Mutating an antibody against an SRPBCC family protein

How can an antibody grip a surface that mixes bulky aromatic rings, greasy side chains and charged groups? It must cover the nonpolar parts closely without stranding polar atoms away from water. That is the problem posed by this site on an SRPBCC family protein from Actinomycetota.

Target: MSHIIVKIEINASPERVWQIVEPIERHVDWMHDAVAIRFVSEQTRGVGTAFLCDTKVGPIKLTDKMEITQWVPGSAMGVKHIGIVTGTGVFTLESLANGTRTLFKWEEELIFPWYLGAQLGAFIGGKIVLKQIWMRNLRGLAKLCEQ

Starting antibody Fv: VH: DVQLQESGPSLVKPSQTLSLTCSVTGDSVSNVIGSWIRKFPGNRLEYMGYVDFSGNTYYNPSLKSRISITRDTSKNQYYLDLNSVTTEDTATYYCANHLTIYWGQGTLVTVSA VL: DIVLTQSPATLSVTPGNSVSLSCRASQSVGYALHWYQQKSHESPRLLIKYAEILESGIPSRFRGRGRGTRFRLSINSVETEDFGMYFCQQTGKPPPTFGGGTKLEIK

Computed backbone of the complex, before any changes:
Amino acid sequence: MSHIIVKIEINASPERVWQIVEPIERHVDWMHDAVAIRFVSEQTRGVGTAFLCDTKVGPIKLTDKMEITQWVPGSAMGVKHIGIVTGTGVFTLESLANGTRTLFKWEEELIFPWYLGAQLGAFIGGKIVLKQIWMRNLRGLAKLCEQ
Amino acid sequence: DVQLQESGPSLVKPSQTLSLTCSVTGDSVSNVIGSWIRKFPGNRLEYMGYVDFSGNTYYNPSLKSRISITRDTSKNQYYLDLNSVTTEDTATYYCANHLTIYWGQGTLVTVSA
Amino acid sequence: DIVLTQSPATLSVTPGNSVSLSCRASQSVGYALHWYQQKSHESPRLLIKYAEILESGIPSRFRGRGRGTRFRLSINSVETEDFGMYFCQQTGKPPPTFGGGTKLEIK
Repeated sequence: MSHIIVKIEINASPERVWQIVEPIERHVDWMHDAVAIRFVSEQTRGVGTAFLCDTKVGPIKLTDKMEITQWVPGSAMGVKHIGIVTGTGVFTLESLANGTRTLFKWEEELIFPWYLGAQLGAFIGGKIVLKQIWMRNLRGLAKLCEQ
Repeated sequence: DVQLQESGPSLVKPSQTLSLTCSVTGDSVSNVIGSWIRKFPGNRLEYMGYVDFSGNTYYNPSLKSRISITRDTSKNQYYLDLNSVTTEDTATYYCANHLTIYWGQGTLVTVSA
Repeated sequence: DIVLTQSPATLSVTPGNSVSLSCRASQSVGYALHWYQQKSHESPRLLIKYAEILESGIPSRFRGRGRGTRFRLSINSVETEDFGMYFCQQTGKPPPTFGGGTKLEIK
């Protein structure tokens, strides 16, 4: 099991950041490894929203199922995901500079499959790679929010 | 479109080595995990092992040191060697890609004197 | 090794009706439980991966649910092409293991 925390300060209000992250289908615009998001629930927002996320890292293609477990507008969105790597994640928005900036924090706990765990554990490479992917994604998010 | 095809002898004598080839089209063996699975008479399935995208292997302990799984990335093929076979190794042998997502058609191998 | 027990062994159904197939694991496998269909003279066909994810190209009448030790495969409004063998497989703990199967047949 691996625990990952990444953070970025965004020069935009929490309301602006929420405006960018609320439409789940648009997450492909800032998540560099995400190729497609396909809803499997009728609802597209709020707790209980479920969708498939297709990702590509180099030649490797993956599909994960996501379900929203926490939805607090302007403040937090939580998910659980099922796939080759399973777990939970939550991002939170903290108001900074009297509401003009946001501290965006992504926190997740992951379970790696046994047939990949020894390789990843030997270099902590899976954790390092995931942090790098998320930092790239968060920089993309900040760029969108600051436009 | 991923396709896998097993090839090799349909009859092997006891104590010999069973050797099978899996030819893959529509995907590269260097990028995925390739597996071998067998189905015994009576429909029981057994996972035999894999070779991963780094060339590392995993073997089911039930097969101990009798099994070897290899690949040739230039030919886009997986290979299975099973040593010292007995009549209890009679089964339909399948290769699969992406661990167990895409299966070949299977090839029946009978172990008989 | 983790034992997967499928029930019932045979399930007879009239086309148009819905069915549910069970798979029980002797230990928790999390979500790492997959469902396959195998018809006579065909290779296994993946239907559901990781308990709940419908494989691309599989009709939406198939649905998987479960976590841990108890899993179900549902087929809404069974069609004639759905008859055959169904088996579950776990990849949560080595070695991967398979269930004994459920035969879905026409009533």

Antibody residues are marked HC (heavy chain) or LC (light chain) and numbered sequentially along each chain; unmarked residues belong to the target. All structures and effects here come from computer prediction, and none has been confirmed by experiment.

At the start, both chains surround a target loop carrying Trp114 and Tyr115. The heavy chain also reaches Pro59, Leu116 and Gln119, while the light chain covers Ile82 to Ile84 and forms a salt bridge from LC Glu52 to Lys65. Each trial mutates the best design so far, initially this one.

Trial 1 makes HC Ile33Tyr/HC Thr57Pro/LC Pro94Ser. HC Ile33 rests against Tyr115 and LC Pro94 against Trp114, while HC Thr57 has no lasting contact. Predicted affinity falls sharply. The model cannot place the antibody reliably, so there are no new contacts to interpret.

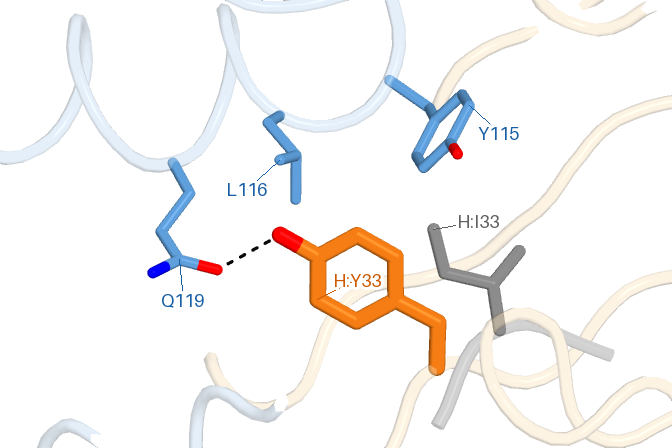
HC Ile33Tyr near Tyr115, Leu116 and Gln119, with the old side chain gray, the new one orange and target residues blue. Only one of the repeated predictions is pictured each time, with dashes for its possible hydrogen bonds; only those that persist from model to model count as bonds in the text.

Trial 2 tries HC Asn56Ile/HC Tyr58Ser/LC Pro94Ser. HC Asn56 grazes Gln119, and the other two residues lie against Trp114. The variant is far less likely to bind, by the model, and its placement is uncertain. Swapping both rings for small polar serines may leave the tryptophan poorly covered.

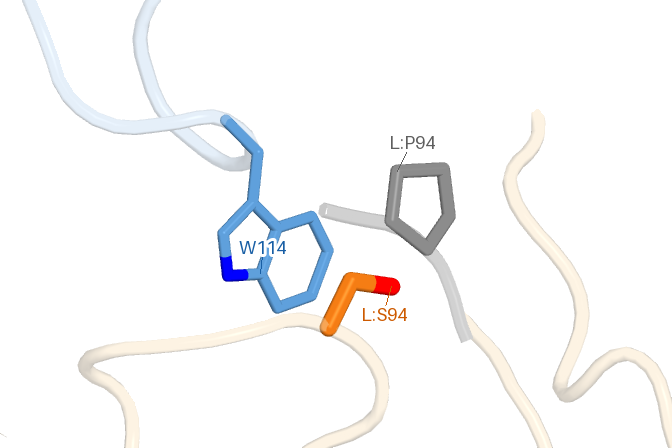
LC Pro94Ser beside Trp114.

Trial 3, HC Ser54Lys/HC Tyr58Ile/LC Pro94Gln, changes the same Trp114 partners and a serine with no regular contact. The predicted effect is strongly negative. Again no dependable complex emerges, although HC Ile58 keeps that position nonpolar.

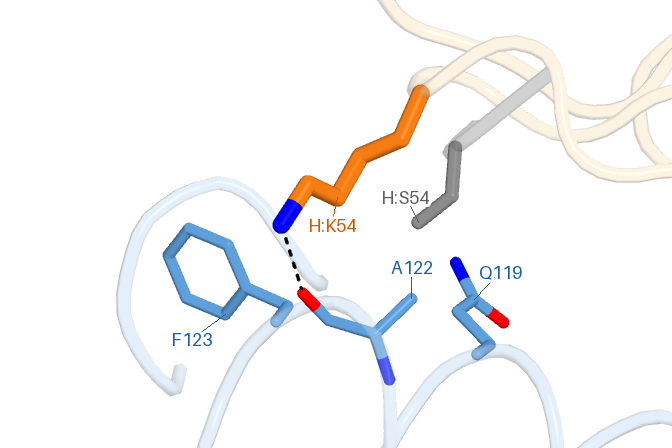
HC Ser54Lys with Gln119, Ala122 and Phe123.

Trial 4 introduces HC Ile33Tyr/HC His98Leu/LC Pro96Val. HC Ile33 touches Tyr115, LC Pro96 touches Trp114, and HC His98 has no stable partner. Predicted affinity rises, and all three mutations are carried forward. HC Tyr33 contacts Tyr115, Leu116 and Gln119 and hydrogen-bonds to the Tyr115 backbone, while HC Tyr50 loses its bond to that backbone. HC Leu98 now meets Tyr115, and LC Val96 only skims Trp114. HC Phe53 moves from Leu116 to Ile60 and Gln119, and HC Leu99 from Tyr115 to Ile60. Broader nonpolar coverage plausibly helps, though no mutation can be credited alone.

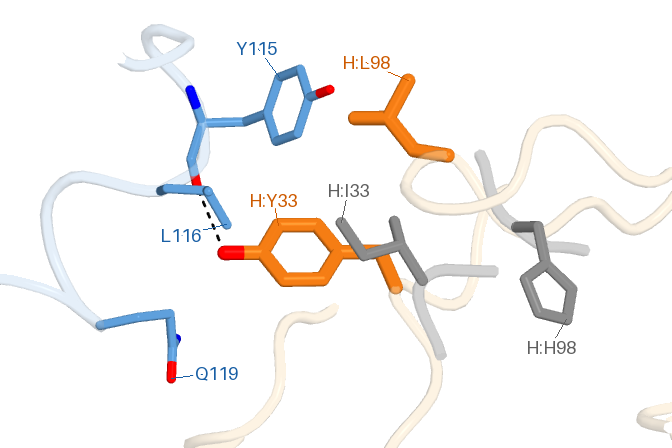
HC Ile33Tyr and HC His98Leu with Tyr115, Leu116 and Gln119.

Trial 5 makes LC Val29Ile/LC Gly30Asn/LC Pro94Ser. Of the old residues, only the proline consistently touches the target, at Trp114. This set is predicted to diminish binding greatly and yields no trustworthy binding geometry. The proline is the natural suspect, but the other mutations could disturb their own loop.

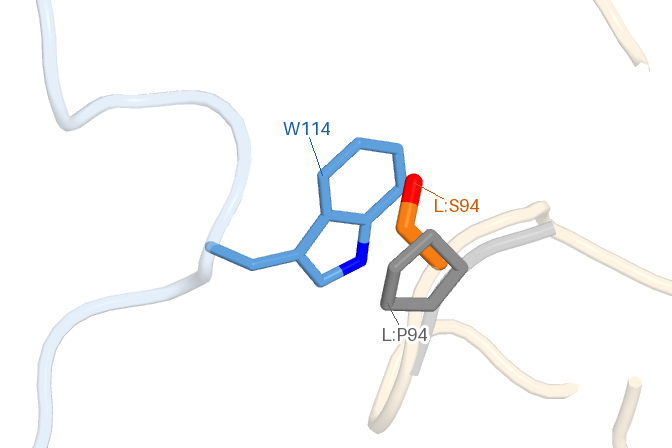
LC Pro94Ser beside Trp114, with the variant overlaid on the earlier design's pose.

Trial 6 is HC Tyr33Phe/HC Leu98Phe/LC Pro94Phe, altering the tyrosine bonded to the Tyr115 backbone, the leucine against that residue's ring and the proline against Trp114. The model finds it strongly deleterious. HC Phe33 cannot make the hydrogen bond and loses Leu116. The other new rings reach Trp114, but HC Tyr58 loses that contact and HC Tyr50 leaves Tyr115. The added bulk may displace existing partners.

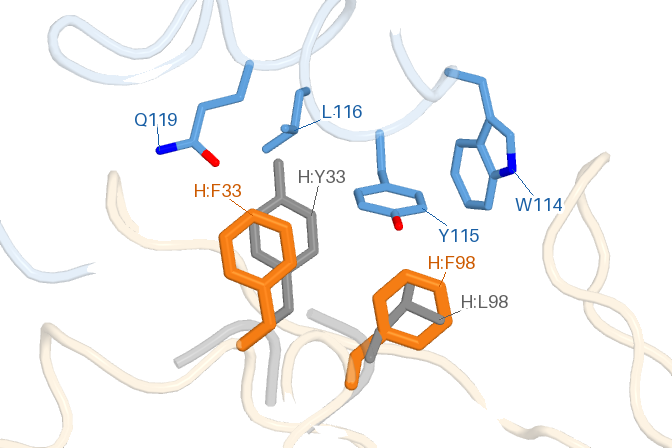
HC Tyr33Phe and HC Leu98Phe with Trp114, Tyr115, Leu116 and Gln119.

Trial 7 makes HC Tyr33Ile/HC Ile101Leu/LC Gly30Asn. HC Tyr33 spans Tyr115, Leu116 and Gln119, whereas the other two have no persistent contact. The combination is predicted to boost binding and becomes the best design so far. The restored HC Ile33 touches only Tyr115, HC Leu101 stays off the target, and LC Asn30 brushes Thr86 and Ile111. These contacts do not explain the gain, but the tyrosine and its hydrogen bond appear dispensable.

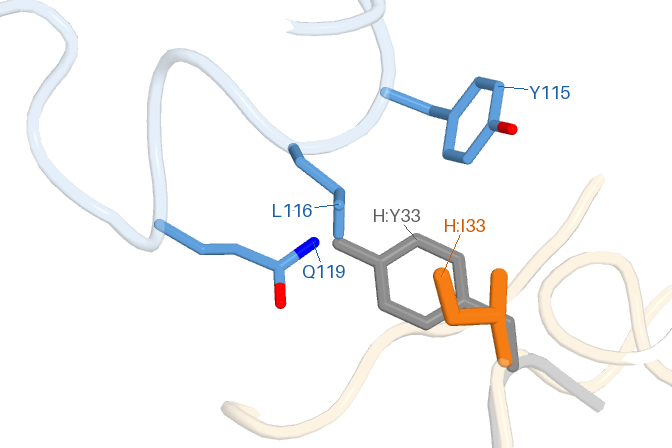
HC Tyr33Ile with Tyr115, Leu116 and Gln119.

Trial 8 tests HC Tyr50Met/HC Leu98Arg/LC Asn30Pro. HC Tyr50 covers Trp114 and Tyr115, HC Leu98 adjoins Tyr115, and LC Asn30 lightly touches Thr86 and Ile111. Predicted affinity falls steeply. HC Met50 retains only Tyr115, HC Arg98 just reaches Lys61, and LC Pro30 has no steady partner. HC Leu99 trades Ile60 and Ile84 for Tyr115. A positive charge probably suits this largely nonpolar spot near a lysine poorly.

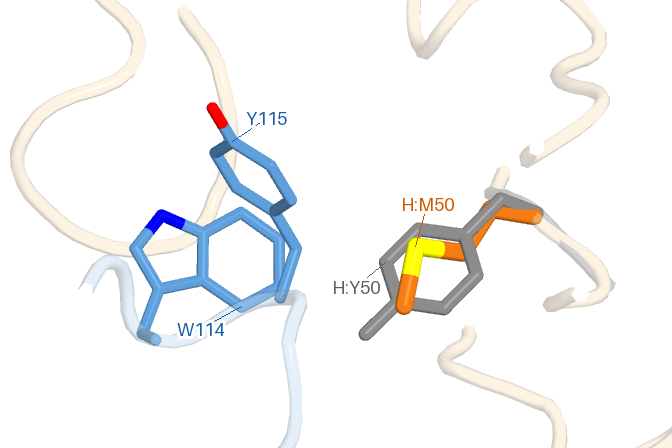
HC Tyr50Met with Trp114 and Tyr115.

Trial 9 brings HC Asp52Gly/LC Tyr50Glu/LC Ile53Asn. HC Asp52 now only grazes Gln119, LC Tyr50 lies over Gly83 and Ile84, and LC Ile53 meets Asp64 and Lys65. The predicted effect is large and negative. The antibody shifts, with LC Glu50 keeping just Ile84 and LC Asn53 skimming Thr63. New heavy-chain hydrogen bonds to Gln119 apparently cannot repay the lost nonpolar contact.

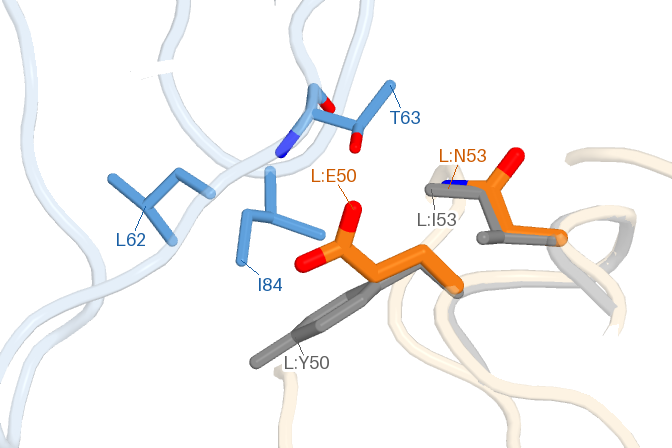
LC Tyr50Glu and LC Ile53Asn with Leu62, Thr63 and Ile84, the old antibody overlaid on the new pose.

Trial 10, HC Phe53Thr/HC Tyr58Phe/HC Leu98Phe, replaces residues that contact Ile60 and Gln119, Trp114, and Tyr115, respectively. The variant is less likely to bind, by the model. Both new phenylalanines keep their predecessors' partners, and HC Thr53 hydrogen-bonds to Gln119. However, positions HC 53 and HC 99 both lose Ile60, which may outweigh that bond.

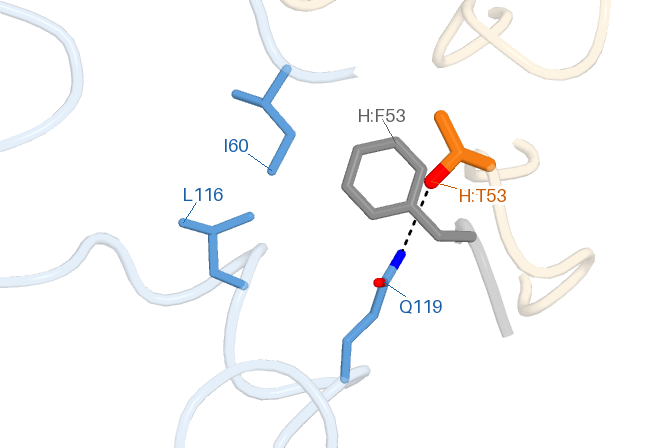
HC Phe53Thr with Ile60, Leu116 and Gln119.

Trial 11 makes HC Leu98Val/LC Tyr50Asp/LC Pro94Asn, at residues facing Tyr115, Gly83 and Ile84, and Trp114, respectively. Predicted affinity drops heavily, and the model settles on no convincing complex. As in trial 9, an acid may be a poor substitute for the broad ring of LC Tyr50.

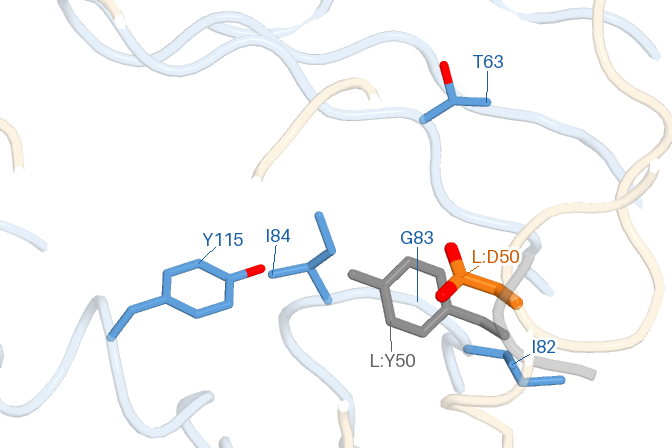
LC Tyr50Asp with Thr63, Ile82, Gly83, Ile84 and Tyr115.

Trial 12 tries HC Asp52Ala/HC Leu98Pro/LC Thr91Ile. HC Asp52 lies at the edge of Gln119, HC Leu98 touches Tyr115, and LC Thr91 makes a backbone hydrogen bond with Trp114. The set is predicted to be highly deleterious. LC Ile91 keeps the bond and adds Tyr115, and HC Ala52 contacts Gln119. Yet HC Pro98 hardly reaches Tyr115 and HC Leu99 loses Ile60, perhaps because proline distorts their loop.

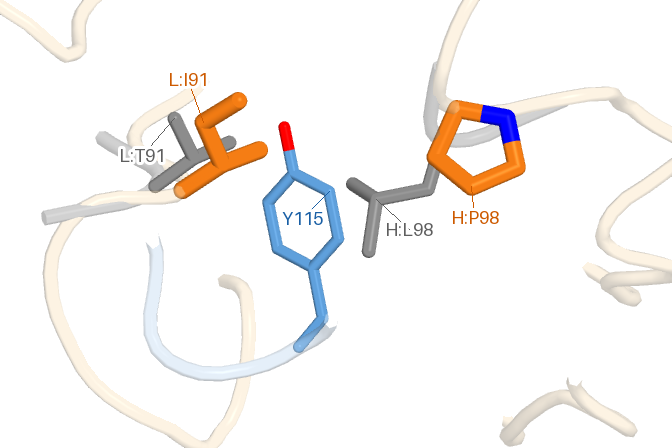
LC Thr91Ile and HC Leu98Pro around Tyr115.

Trial 13 is HC Asn31Ser/HC Tyr58Asp/LC Pro94Ser. HC Asn31 sits against Pro59 and the others against Trp114. The predicted effect is negative. Each replacement keeps the same partner, so the contacts alone do not explain it, although small polar groups should shield a tryptophan less well.

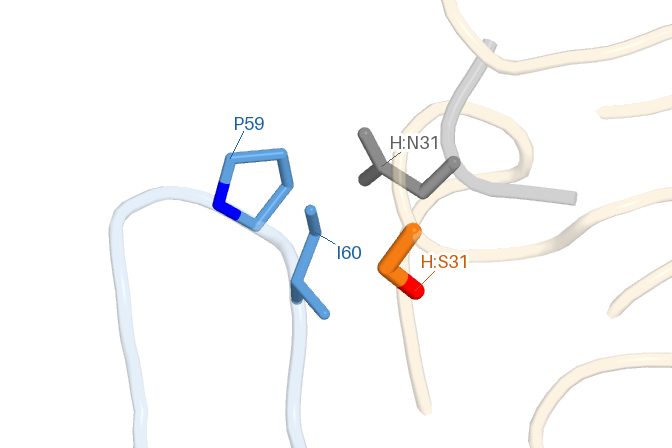
HC Asn31Ser with Pro59 and Ile60.

Trial 14, HC Tyr58Asp/HC Leu98Ile/LC Pro94Ser, repeats those substitutions beside Trp114 and changes the leucine on Tyr115. Predicted affinity falls. HC Ile98 and LC Ser94 keep their contacts, and LC Tyr50 hydrogen-bonds to Tyr115, but HC Asp58 scarcely meets Trp114. Thinner coverage of the tryptophan is again a possible cause.

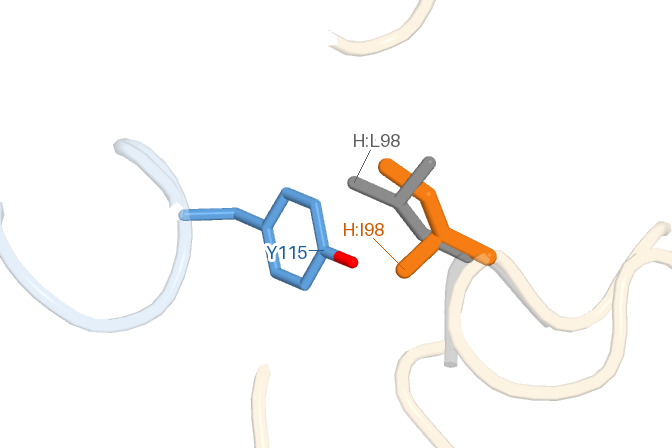
HC Leu98Ile beside Tyr115.

Trial 15 makes HC Asp52Ser/HC Thr57Pro/LC Pro94Ser. The aspartate brushes Gln119, the threonine has no regular partner, and the proline touches Trp114. These mutations are predicted to diminish binding. Neither new heavy-chain residue engages the target. LC Ser94 and LC Val96 contact Trp114, but HC Tyr58 lets go, possibly because the adjacent proline reshapes its backbone.

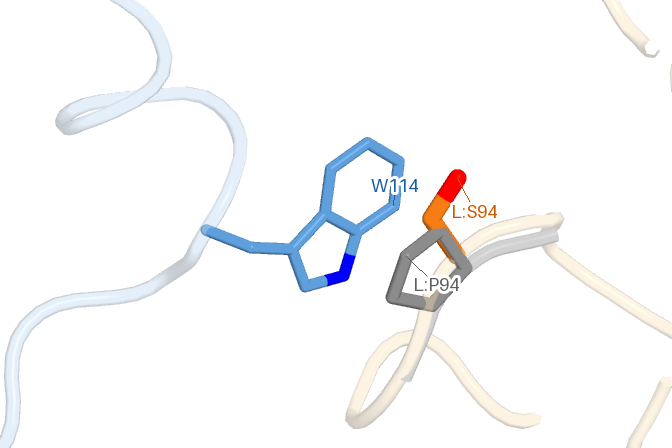
LC Pro94Ser beside Trp114.

Trial 16 tests HC Tyr58Phe/HC Leu98Tyr/LC Thr91Gln, replacing the ring against Trp114, the leucine against Tyr115 and the threonine bonded through its backbone to Trp114. By the model, this variant is less likely to bind. HC Phe58 keeps its contact, and LC Gln91 keeps its bond and adds another to Tyr115. HC Tyr98, however, leaves Tyr115 and grazes Lys61. HC Phe53 loses Ile60, and HC Leu99 loses Ile60 and Ile84, which probably costs more than the new bond provides.

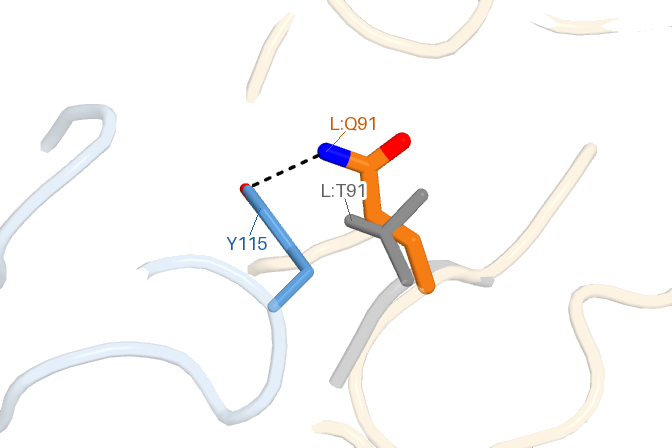
LC Thr91Gln beside Tyr115.

The best design overall comes from trial 7 and carries HC His98Leu/HC Ile101Leu/LC Gly30Asn/LC Pro96Val. Its predicted affinity is far above that of the start, and its interface is modelled with confidence.

Final antibody: VH: DVQLQESGPSLVKPSQTLSLTCSVTGDSVSNVIGSWIRKFPGNRLEYMGYVDFSGNTYYNPSLKSRISITRDTSKNQYYLDLNSVTTEDTATYYCANLLTLYWGQGTLVTVSA VL: DIVLTQSPATLSVTPGNSVSLSCRASQSVNYALHWYQQKSHESPRLLIKYAEILESGIPSRFRGRGRGTRFRLSINSVETEDFGMYFCQQTGKPPVTFGGGTKLEIK

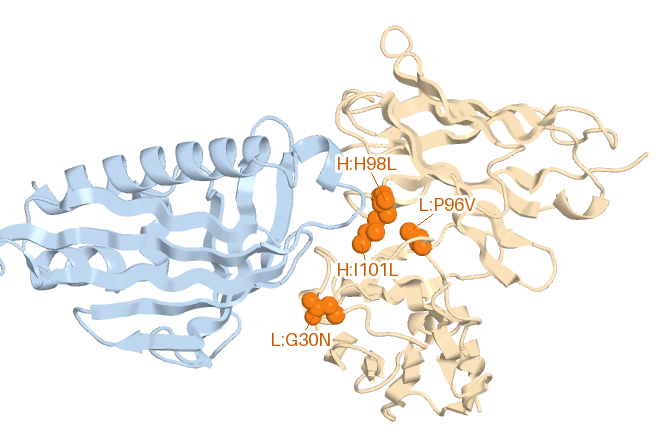
The whole final complex, with the target pale blue, the antibody pale orange and side chains that differ from the start as orange spheres.

The predictions favor close nonpolar coverage of Trp114 and Tyr115: aromatic rings at HC Tyr50 and HC Tyr58, a compact ring at LC Pro94, and aliphatic side chains at HC Ile33 and HC Leu98, supported by the backbone bond from LC Thr91. Around this core, they favor hydrophobic HC Phe53 and HC Leu99 on Ile60, with HC Leu99 also reaching Ile84, and the rings of LC Tyr31 and LC Tyr50 over Ile82 to Ile84. LC Ile53 and the untested LC Glu52 salt bridge hold the edge at Lys65.

The predictions disfavor acids at LC 50, small polar residues at HC 58, and hydrogen bonds gained at the expense of nonpolar contact. Every variant that replaces LC Pro94 or HC Leu98 is predicted to bind less well. Because mutations always come in groups, these preferences are inferred from recurring patterns and are not established for any single position.